The target was a phage-related protein from the Microgenomates group.

Target sequence: MYKIVYYTSPSGKSPIKEFINRSEARLRRKIVRQIDYLEEFGLTVQNRYLRKLSGTPLWESRILGGDNTRIISVAVIEKTVVVLHIFKKKSNKTPPGDIKISLQRYKGLTKYT

Starting nanobody, numbered sequentially along the chain: ELQLVESGGGLVQAGGSLTVSCAASGFTFRNNPMGWSRQAPGKERELVAAILNNGLTIYADTVKGRFTISRDNAKNTLYLQMNSLKPEDTAMYYCAKIEVMMDGVDFYWGQGTQVTVSG

In silico complex, binder last:
């Protein structure tokens, strides 16, 4: 359905792959399930797991339970979603620094301003 | 004036290789994602490859491992190297300028170059 691509820096490293690989097996399985959801449904329907971040092209996926993990994604071309950032948060609000990282990665991929 | 001029198409035997090129002008090439679409007779146009501003590449499953997209920002030129060609790769190949906006994605195409795979 949708192609899911992990952000890769100009050097070729993927902070997304690194995060997933360092995650405990339980969290890694939950992340993969959220990626599978994006592959099937894309960034089209807001629900308790997926919401659009107001004033940006970014979407946030939530890993429920005690992990407090968020996945930031964006649509870049027809039926293609780039996973820009994965992070753990200490509160229910997305930290401004993680939004800033995600927007900077997006601007490096496209001419979004 | 935006222009996308494809070249390098032709007839090639199955299993062979071909490179198509796209000369771009009228916009800031390095600031735009670029891509290749193709359309075979009686089929819908499909995006086969894209390259984003930082060099990240995206491929349709049908060409992954066989096709390589690249760009030369100094020459304002986009390339598609096509290896292990199959008769089903026969299509008109279009260079695409991709504009990603908050509410969608727009494509701008050139006139195309024909690739025909026989055999």
């Amino acid at each position: 359905m949708y192609k899911i691509v992990y952000y890769t820096s100009p050097s070729g490293k993927s902070p997304i792959k690194e995060f997933i690989n360092r995650s405990e097996a339980r969290l890694r399985r939950k992340i993969v399930r959220q990626i599978d959801y994006l592959e099937e449904f894309g960034l089209t329907v807001q629900n308790r797991y997926l919401r659009k971040l107001s004033g940006t092209p970014l979407w946030e996926s939530r890993i429920l339970g005690g992990d407090n993990t968020r996945i930031i994604s964006v649509a870049v071309i027809e039926k293609t979603v780039v996973v820009l950032h994965i992070f753990k948060k200490k509160s229910n609000k997305t930290p401004p620094g993680d939004i800033k990282i995600s927007l900077q990665r997006y601007k490096g991929l496209t001419k979004y301003t | 004036e935006l222009q996308l001029v494809e070249s390098g198409g032709g007839l090639v035997q199955a299993g062979g290789s071909l490179t198509v090129s796209c000369a771009a002008s009228g916009f800031t090439f390095r600031n735009n994602p670029m891509g290749w679409s193709r359309q075979a007779p009686g089929k819908e146009r499909e995006l086969v490859a894209a390259i984003l501003n930082n060099g990240l590449t995206i491929y349709a499953d049908t060409v992954k491992g066989r096709f390589t997209i690249s760009r030369d920002n100094a020459k304002n030129t986009l390339y598609l190297q096509m290896n292990s060609l199959k008769p089903e790769d026969t299509a008109m190949y279009y260079c695409a300028k991709i504009e990603v906006m908050m509410d969608g994605v727009d494509f701008y195409w050139g006139q195309g170059t024909q690739v025909t795979v026989s055999g």

None of these binders was made or assayed; their structures and binding effects are all predictions.

## Tyrosine at position 53

The first mutant carried tyrosine in place of Asn53, in the binder's CDR2. The asparagine lay against the target's helical residues Leu109 and Thr110 and hydrogen-bonded to the backbone of each. Predicted affinity was lower, so the starting design remained the parent sequence. The mutant could not be placed reliably on the target, perhaps because an aromatic ring was too large to sit so near the helix.

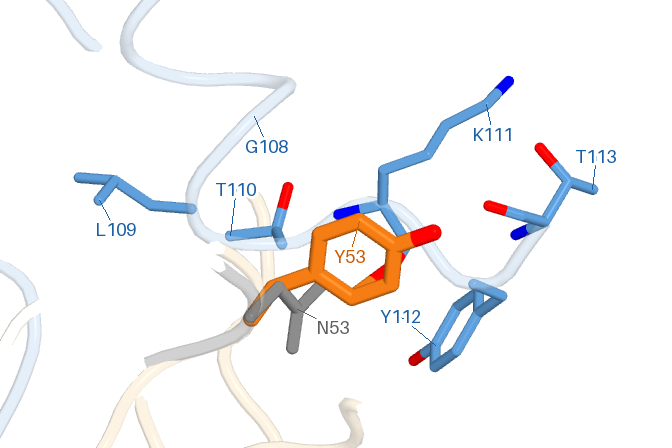
Tyrosine (orange) in place of Asn53 (gray), with target residues including Leu109 and Thr110 in blue. Only one of the repeated predictions is pictured each time, with dashes for its possible hydrogen bonds; the description keeps to bonds found in a majority of the models.

## Asparagine at position 56

Asparagine was introduced in place of Leu56, a CDR2 residue that rested on Val5, Tyr7, Thr8 and Leu109 of the target. This mutant was predicted to bind worse and was set aside. Its binding geometry was uncertain, but an amide would probably pay a cost for shedding water against this largely nonpolar patch.

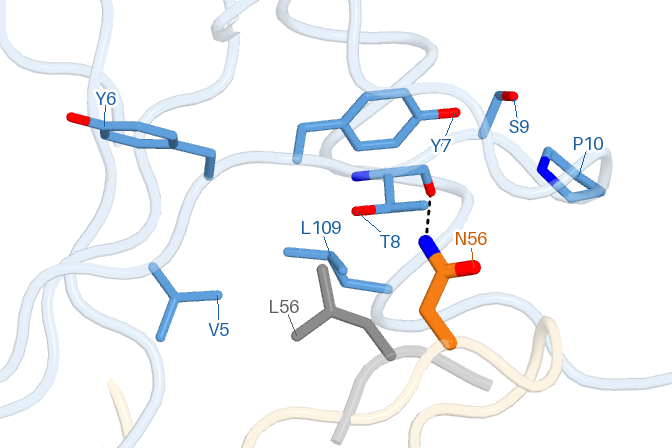
Asparagine in place of Leu56, near target Val5, Tyr7, Thr8 and Leu109.

## Glutamine at position 99

In CDR3, glutamine was tried in place of Glu99, which had no persistent contact with the target. Predicted affinity decreased, and the glutamate was kept. The replacement removed a negative charge, but no dependable complex emerged, and the contacts did not explain the loss.

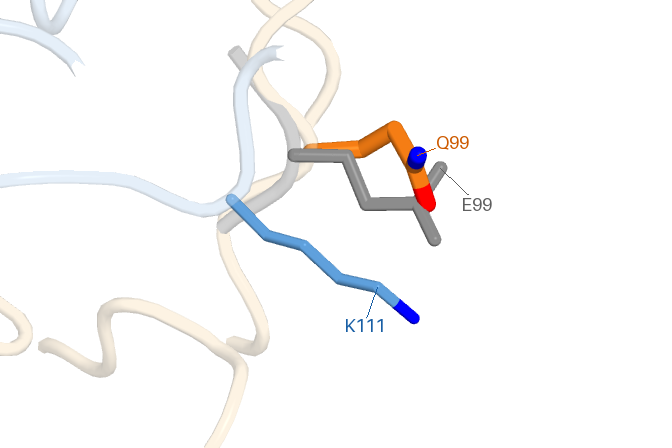
Glutamine in place of Glu99, shown with target Lys111.

## Arginine at position 58

This mutant had arginine in place of Ile58, a CDR2 residue that touched the target's Lys3, Val5, Ile77 and Thr80. It was predicted to bind worse than the parent sequence and was dropped. Although its contacts could not be assigned, a long cationic side chain plausibly suited neither the nonpolar surface nor the charge of Lys3.

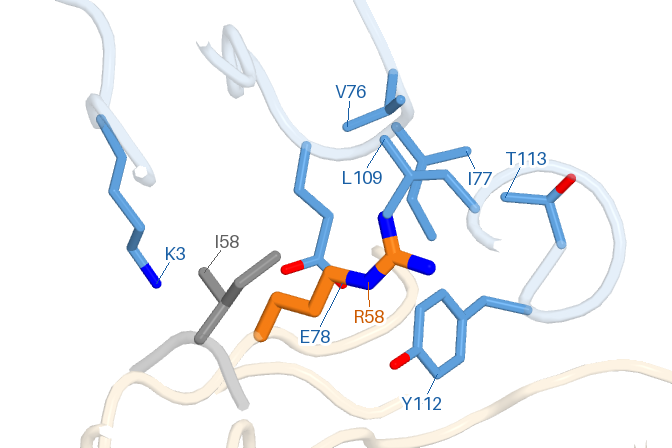
Arginine in place of Ile58, with target Lys3, Ile77 and Glu78.

## Leucine at position 31

Leucine was placed in CDR1 in place of Asn31, which only grazed Thr110 and Lys111 of the target. The result was a lower predicted affinity, and the parent sequence stood. No trustworthy arrangement was obtained, and such marginal starting contacts offered little explanation.

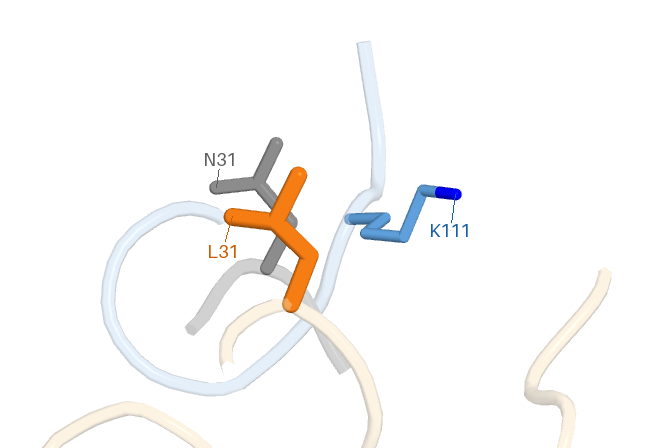
Leucine in place of Asn31, beside target Lys111.

## Tryptophan at position 56

Tryptophan in place of Leu56 altered the CDR2 side chain that covered target Val5, Tyr7, Thr8 and Leu109. Predicted affinity decreased, and leucine was retained. The model did not settle on a binding mode; the rigid indole, though hydrophobic, may have exceeded the available space.

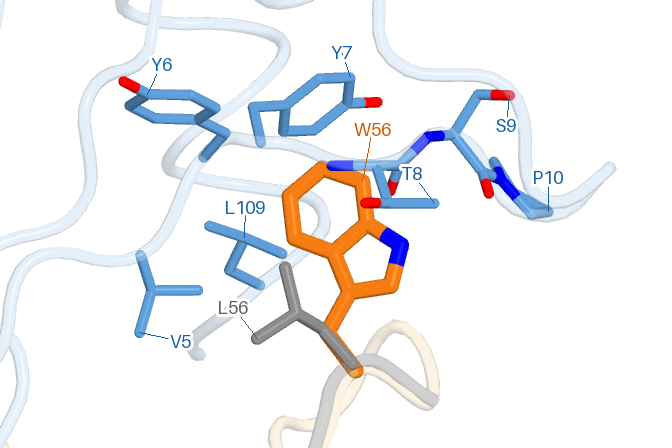
Tryptophan in place of Leu56, overlaid on the parent's pose near target Val5, Tyr7 and Leu109.

## Tyrosine at position 56

Tyrosine was then put in place of Leu56, facing the same target patch around Val5, Tyr7 and Leu109. The mutant was predicted to bind worse and was discarded. Its placement was also unreliable. Taken with tryptophan, the result suggested that this site accommodated aromatic rings poorly.

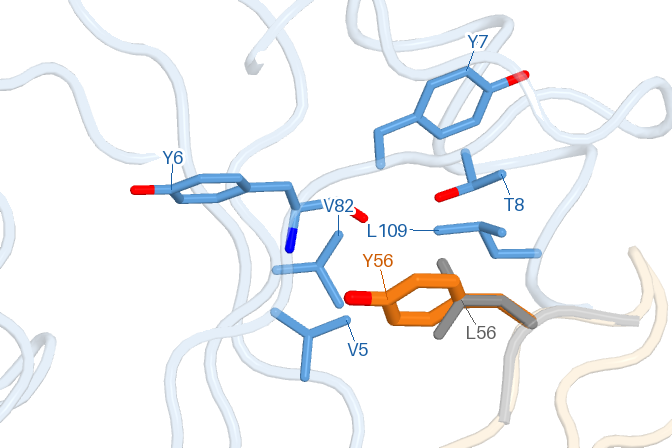
Tyrosine in place of Leu56, overlaid on the parent's pose with target Val5, Tyr7, Val82 and Leu109.

## Leucine at position 50

The next mutant bore leucine in place of Ala50, a CDR2 residue in faint contact with target Ile77. Its predicted affinity was lower, so alanine stayed. Without a credible complex the cause remained open, although a larger side chain could have crowded Ile77 or neighboring binder residues.

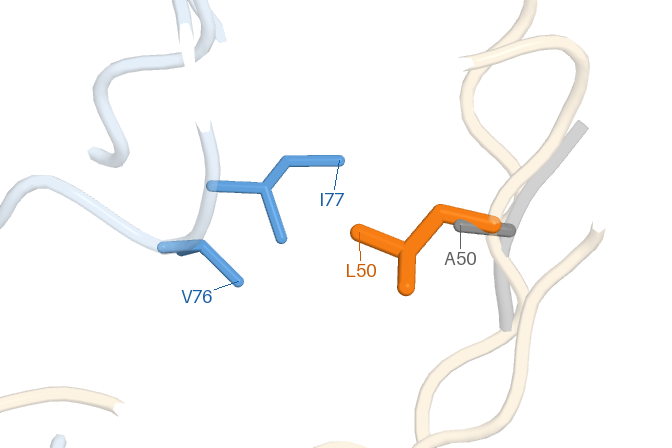
Leucine in place of Ala50, near target Val76 and Ile77.

## Leucine at position 102

Leucine was examined in place of Met102, which reached from CDR3 to the target's loop residues Thr56, Pro57 and Tyr112. Predicted affinity decreased, and the replacement was not kept. The new contacts were undetermined. Branched leucine may have fitted these loops less readily than a flexible, unbranched chain.

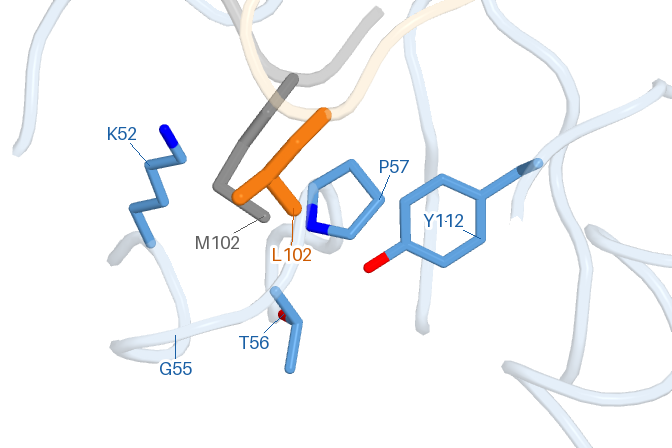
Leucine in place of Met102, with target Thr56, Pro57 and Tyr112.

## Phenylalanine at 53 and lysine at 107

This mutant combined phenylalanine in place of Asn53 with lysine in place of Phe107. The former position, in CDR2, had met target Leu109 and Thr110, while the latter, in CDR3, had leaned on Glu78. The pair was predicted to bind worse, and neither was retained. No reliable structure resulted and the effects could not be separated, though a ring at 53 recalled the earlier tyrosine mutant.

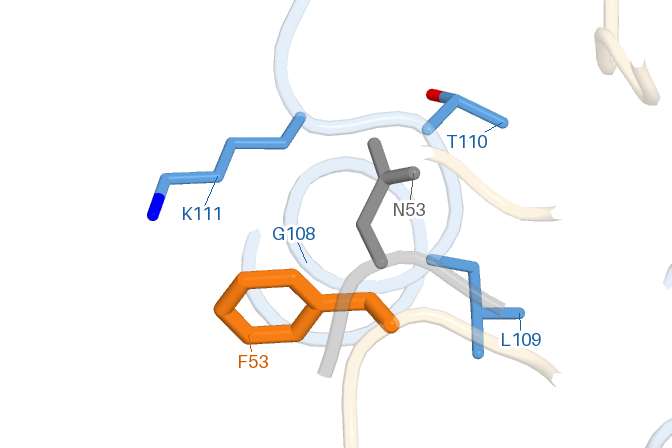
Phenylalanine in place of Asn53, beside target Gly108 through Lys111.

## Arginine at 53 and isoleucine at 56

Within CDR2, arginine in place of Asn53 was paired with isoleucine in place of Leu56. Both original residues touched target Leu109, with Asn53 also meeting Thr110 and Leu56 meeting Val5, Tyr7 and Thr8. Predicted affinity was lower, leaving the parent sequence unchanged. The complex was poorly defined, and bulk or charge at 53, altered branching at 56, or both could have been responsible.

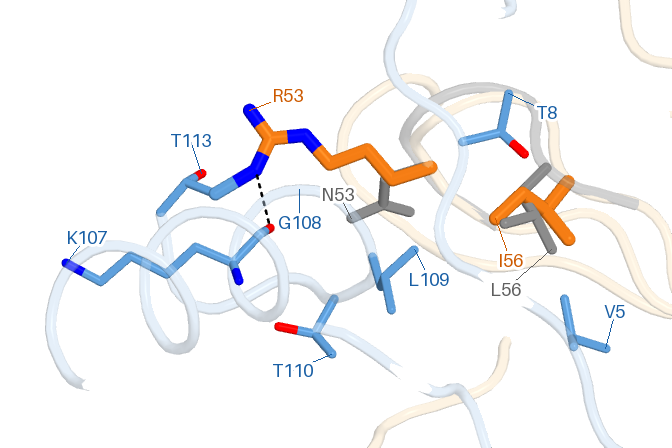
Arginine in place of Asn53 and isoleucine in place of Leu56, with target Val5, Thr8, Leu109 and Thr110.

## Tyrosine at position 107

Tyrosine in place of Phe107 added a hydroxyl to the CDR3 ring that lay against target Glu78. Predicted affinity increased, and this mutant became the parent sequence. Tyr107 hydrogen-bonded to the backbone of Glu78, while the binder's Val105 lost its contact with target Ile77. The hydroxyl probably supplied a partner for an exposed backbone group of the loop, which phenylalanine could not do.

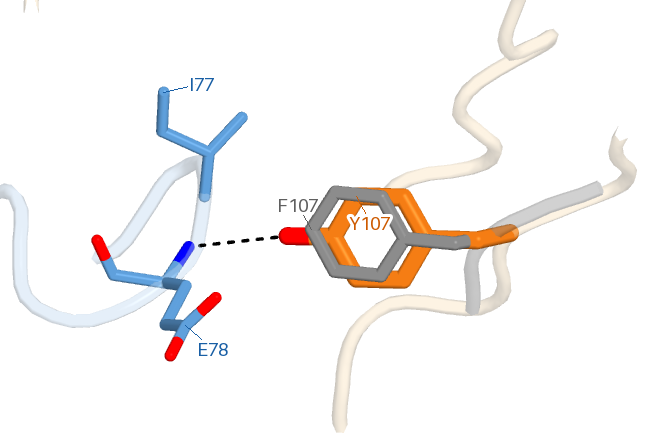
Tyrosine in place of Phe107, near target Ile77 and Glu78.

## Glutamine at position 58

Glutamine was tried in place of Ile58, which in the new parent sequence joined CDR2 to target Ile77 and Thr80. Predicted affinity was far lower, and isoleucine was kept. No convincing binding mode was found. Since arginine had also been unfavorable, the position appeared to need a hydrophobic side chain.

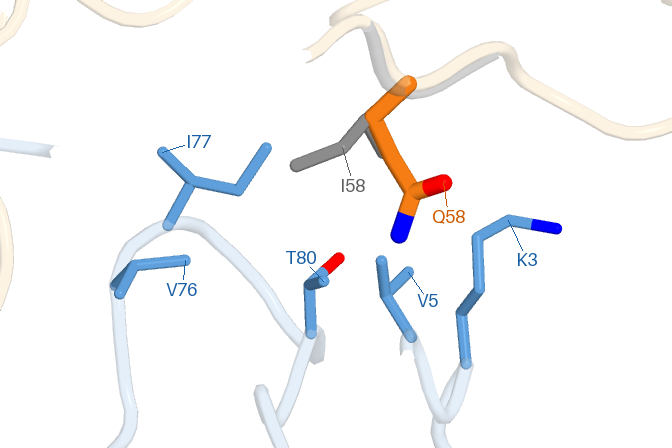
Glutamine in place of Ile58, overlaid on the parent's pose with target Val5, Ile77 and Thr80.

## Glutamate at position 102

Glutamate in place of Met102 brought a charge to the CDR3 position that contacted target Thr56, Pro57 and Tyr112. Predicted affinity was essentially unchanged, and the parent sequence kept methionine. Glu102 merely brushed Tyr112, which implied that the methionine's packing was dispensable and that leucine's earlier penalty had another source, possibly its shape.

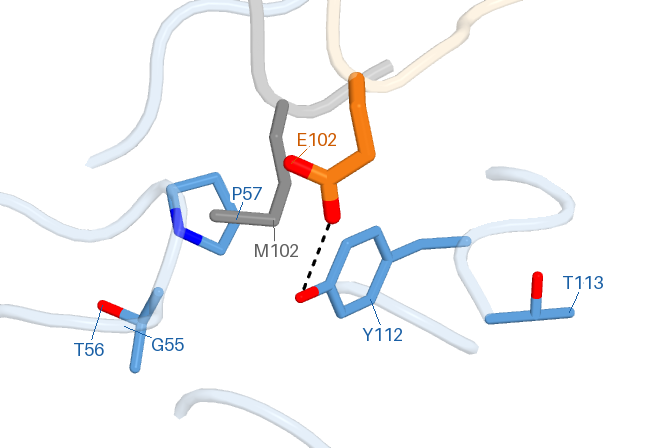
Glutamate in place of Met102, with target Thr56, Pro57 and Tyr112.

## Valine at position 53

Valine was introduced in place of Asn53, which rested on target Leu109 and Thr110 and linked the CDR2 backbone to that of Leu109 by a hydrogen bond. The mutant was predicted to bind better and was adopted as the parent sequence. Val53 preserved these interactions, and the binder's Leu52 gained contact with target Val76. A main-chain bond does not require asparagine, and a compact nonpolar group probably fitted the helix where larger residues had not.

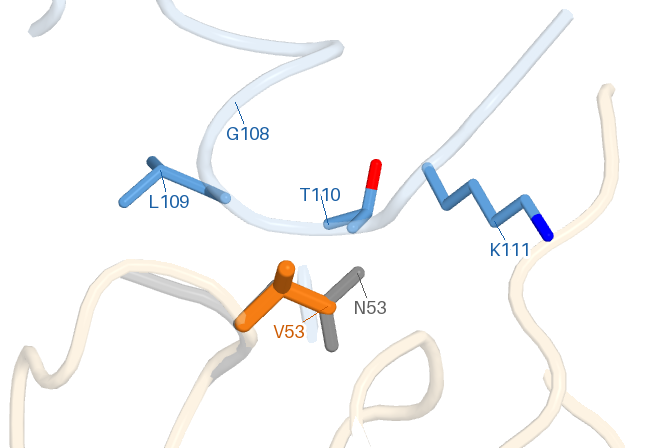
Valine in place of Asn53, against target Gly108 through Lys111.

## Serine at position 105

In CDR3, serine was put in place of Val105, which by then only skimmed target Val76. Predicted affinity was higher, and the replacement was carried forward. Ser105 formed a hydrogen bond to the backbone of Val76, likely a better use of the position than a glancing nonpolar contact. Packing also shifted: the binder's Ala50 and Leu52 met target Ile77 and Val100 reached Tyr112, whereas Leu47 left Ile77 and Leu52 left Val76.

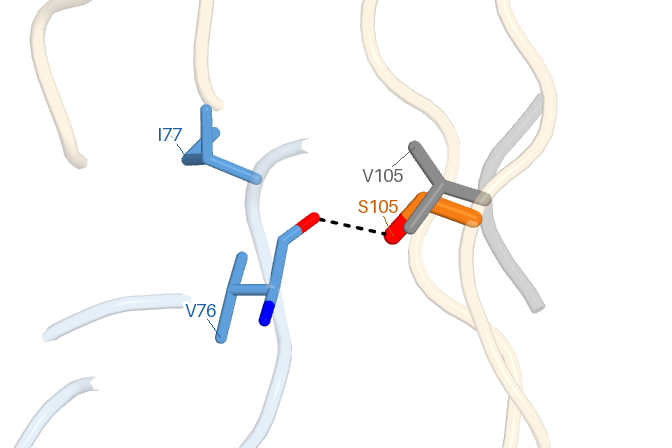
Serine in place of Val105, beside target Val76 and Ile77.

## Isoleucine at position 100

Isoleucine in place of Val100 enlarged a CDR3 side chain that sat against target Thr110 and Tyr112. Predicted affinity decreased, so valine remained. Ile100 kept Thr110 and reached Val76 and Ile77 but lost Tyr112. Meanwhile the binder's Ala50 and Leu52 parted from target Ile77, and Leu47 from Glu78, suggesting that the added bulk made contacts at its neighbors' expense.

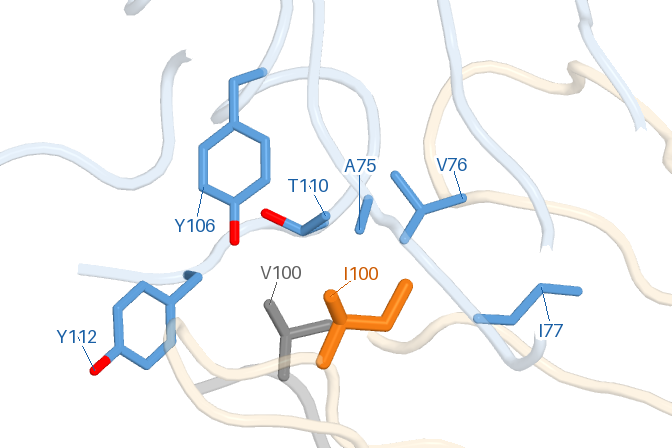
Isoleucine in place of Val100, among target Val76, Ile77, Thr110 and Tyr112.

## Phenylalanine at 52 and methionine at 56

This CDR2 mutant carried phenylalanine in place of Leu52 and methionine in place of Leu56. Leu52 had touched target Ile77 and Leu109, and Leu56 had covered Val5, Tyr7, Thr8 and Leu109. Predicted affinity increased, and both replacements were kept. Phe52 added Val76 to its predecessor's contacts, while Met56 retained the same partners. The binder's Asn54 shifted its packing from target Leu109 to Gly108, and Leu47 and Ala50 lost contact with Glu78 and Ile77, respectively. The ring may have filled more of the hydrophobic surface, and flexible methionine may have adapted to its patch, but neither was assessed alone.

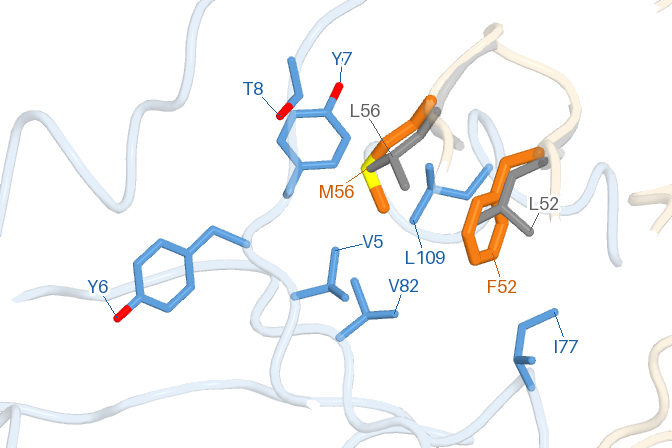
Phenylalanine in place of Leu52 and methionine in place of Leu56, with target Val5, Tyr7, Ile77 and Leu109.

## The resulting design and the target's preferences

That mutant was the best of the series and was predicted to bind far better than the starting design, from which it differed by Phe52, Val53, Met56, Ser105 and Tyr107.

Final sequence: ELQLVESGGGLVQAGGSLTVSCAASGFTFRNNPMGWSRQAPGKERELVAAIFVNGMTIYADTVKGRFTISRDNAKNTLYLQMNSLKPEDTAMYYCAKIEVMMDGSDYYWGQGTQVTVSG

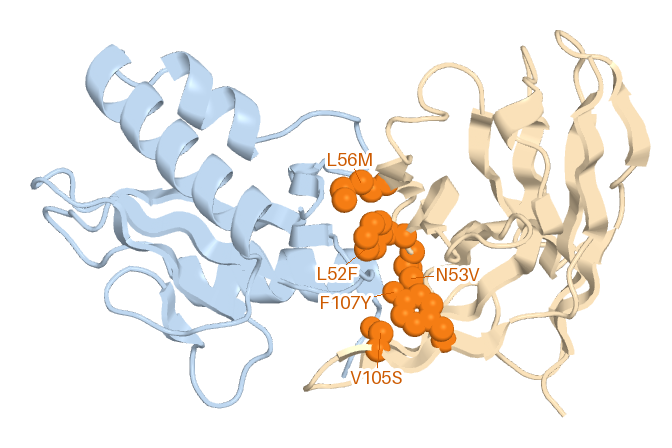
The whole final complex, with the target in pale blue, the binder in pale orange and side chains that differ from the start as orange spheres.

The predictions favored a binder that covered the target's Val5, Tyr7, Ile77, Leu109 and Thr110 with nonpolar side chains of closely matched size. CDR2 supplied much of this surface through a compact valine at 53, isoleucine at 58 and an aliphatic chain at 56, best as methionine paired with phenylalanine at 52. The binder's Leu47 and Ile98 also bore on target Ile77, and Val100 on Thr110 and Tyr112.

Around this core, the predictions favored hydrogen bonds to the target's backbone. Hydroxyl-bearing residues at 105 and 107 engaged Val76 and Glu78, while the binder's Val53 bonded to Leu109, Asn54 to Thr8 and Gly108, and the main chain of Tyr59 to Lys3. The binder's Asp61 added a salt bridge to that lysine. Position 102 tolerated glutamate, though not leucine.

The changes to avoid, by these predictions, were large side chains at 53, aromatic rings or asparagine at 56, polar or charged residues at 58, and extra bulk at 50 or 100. Asn31 and Glu99 were also better retained, for reasons the contacts did not reveal.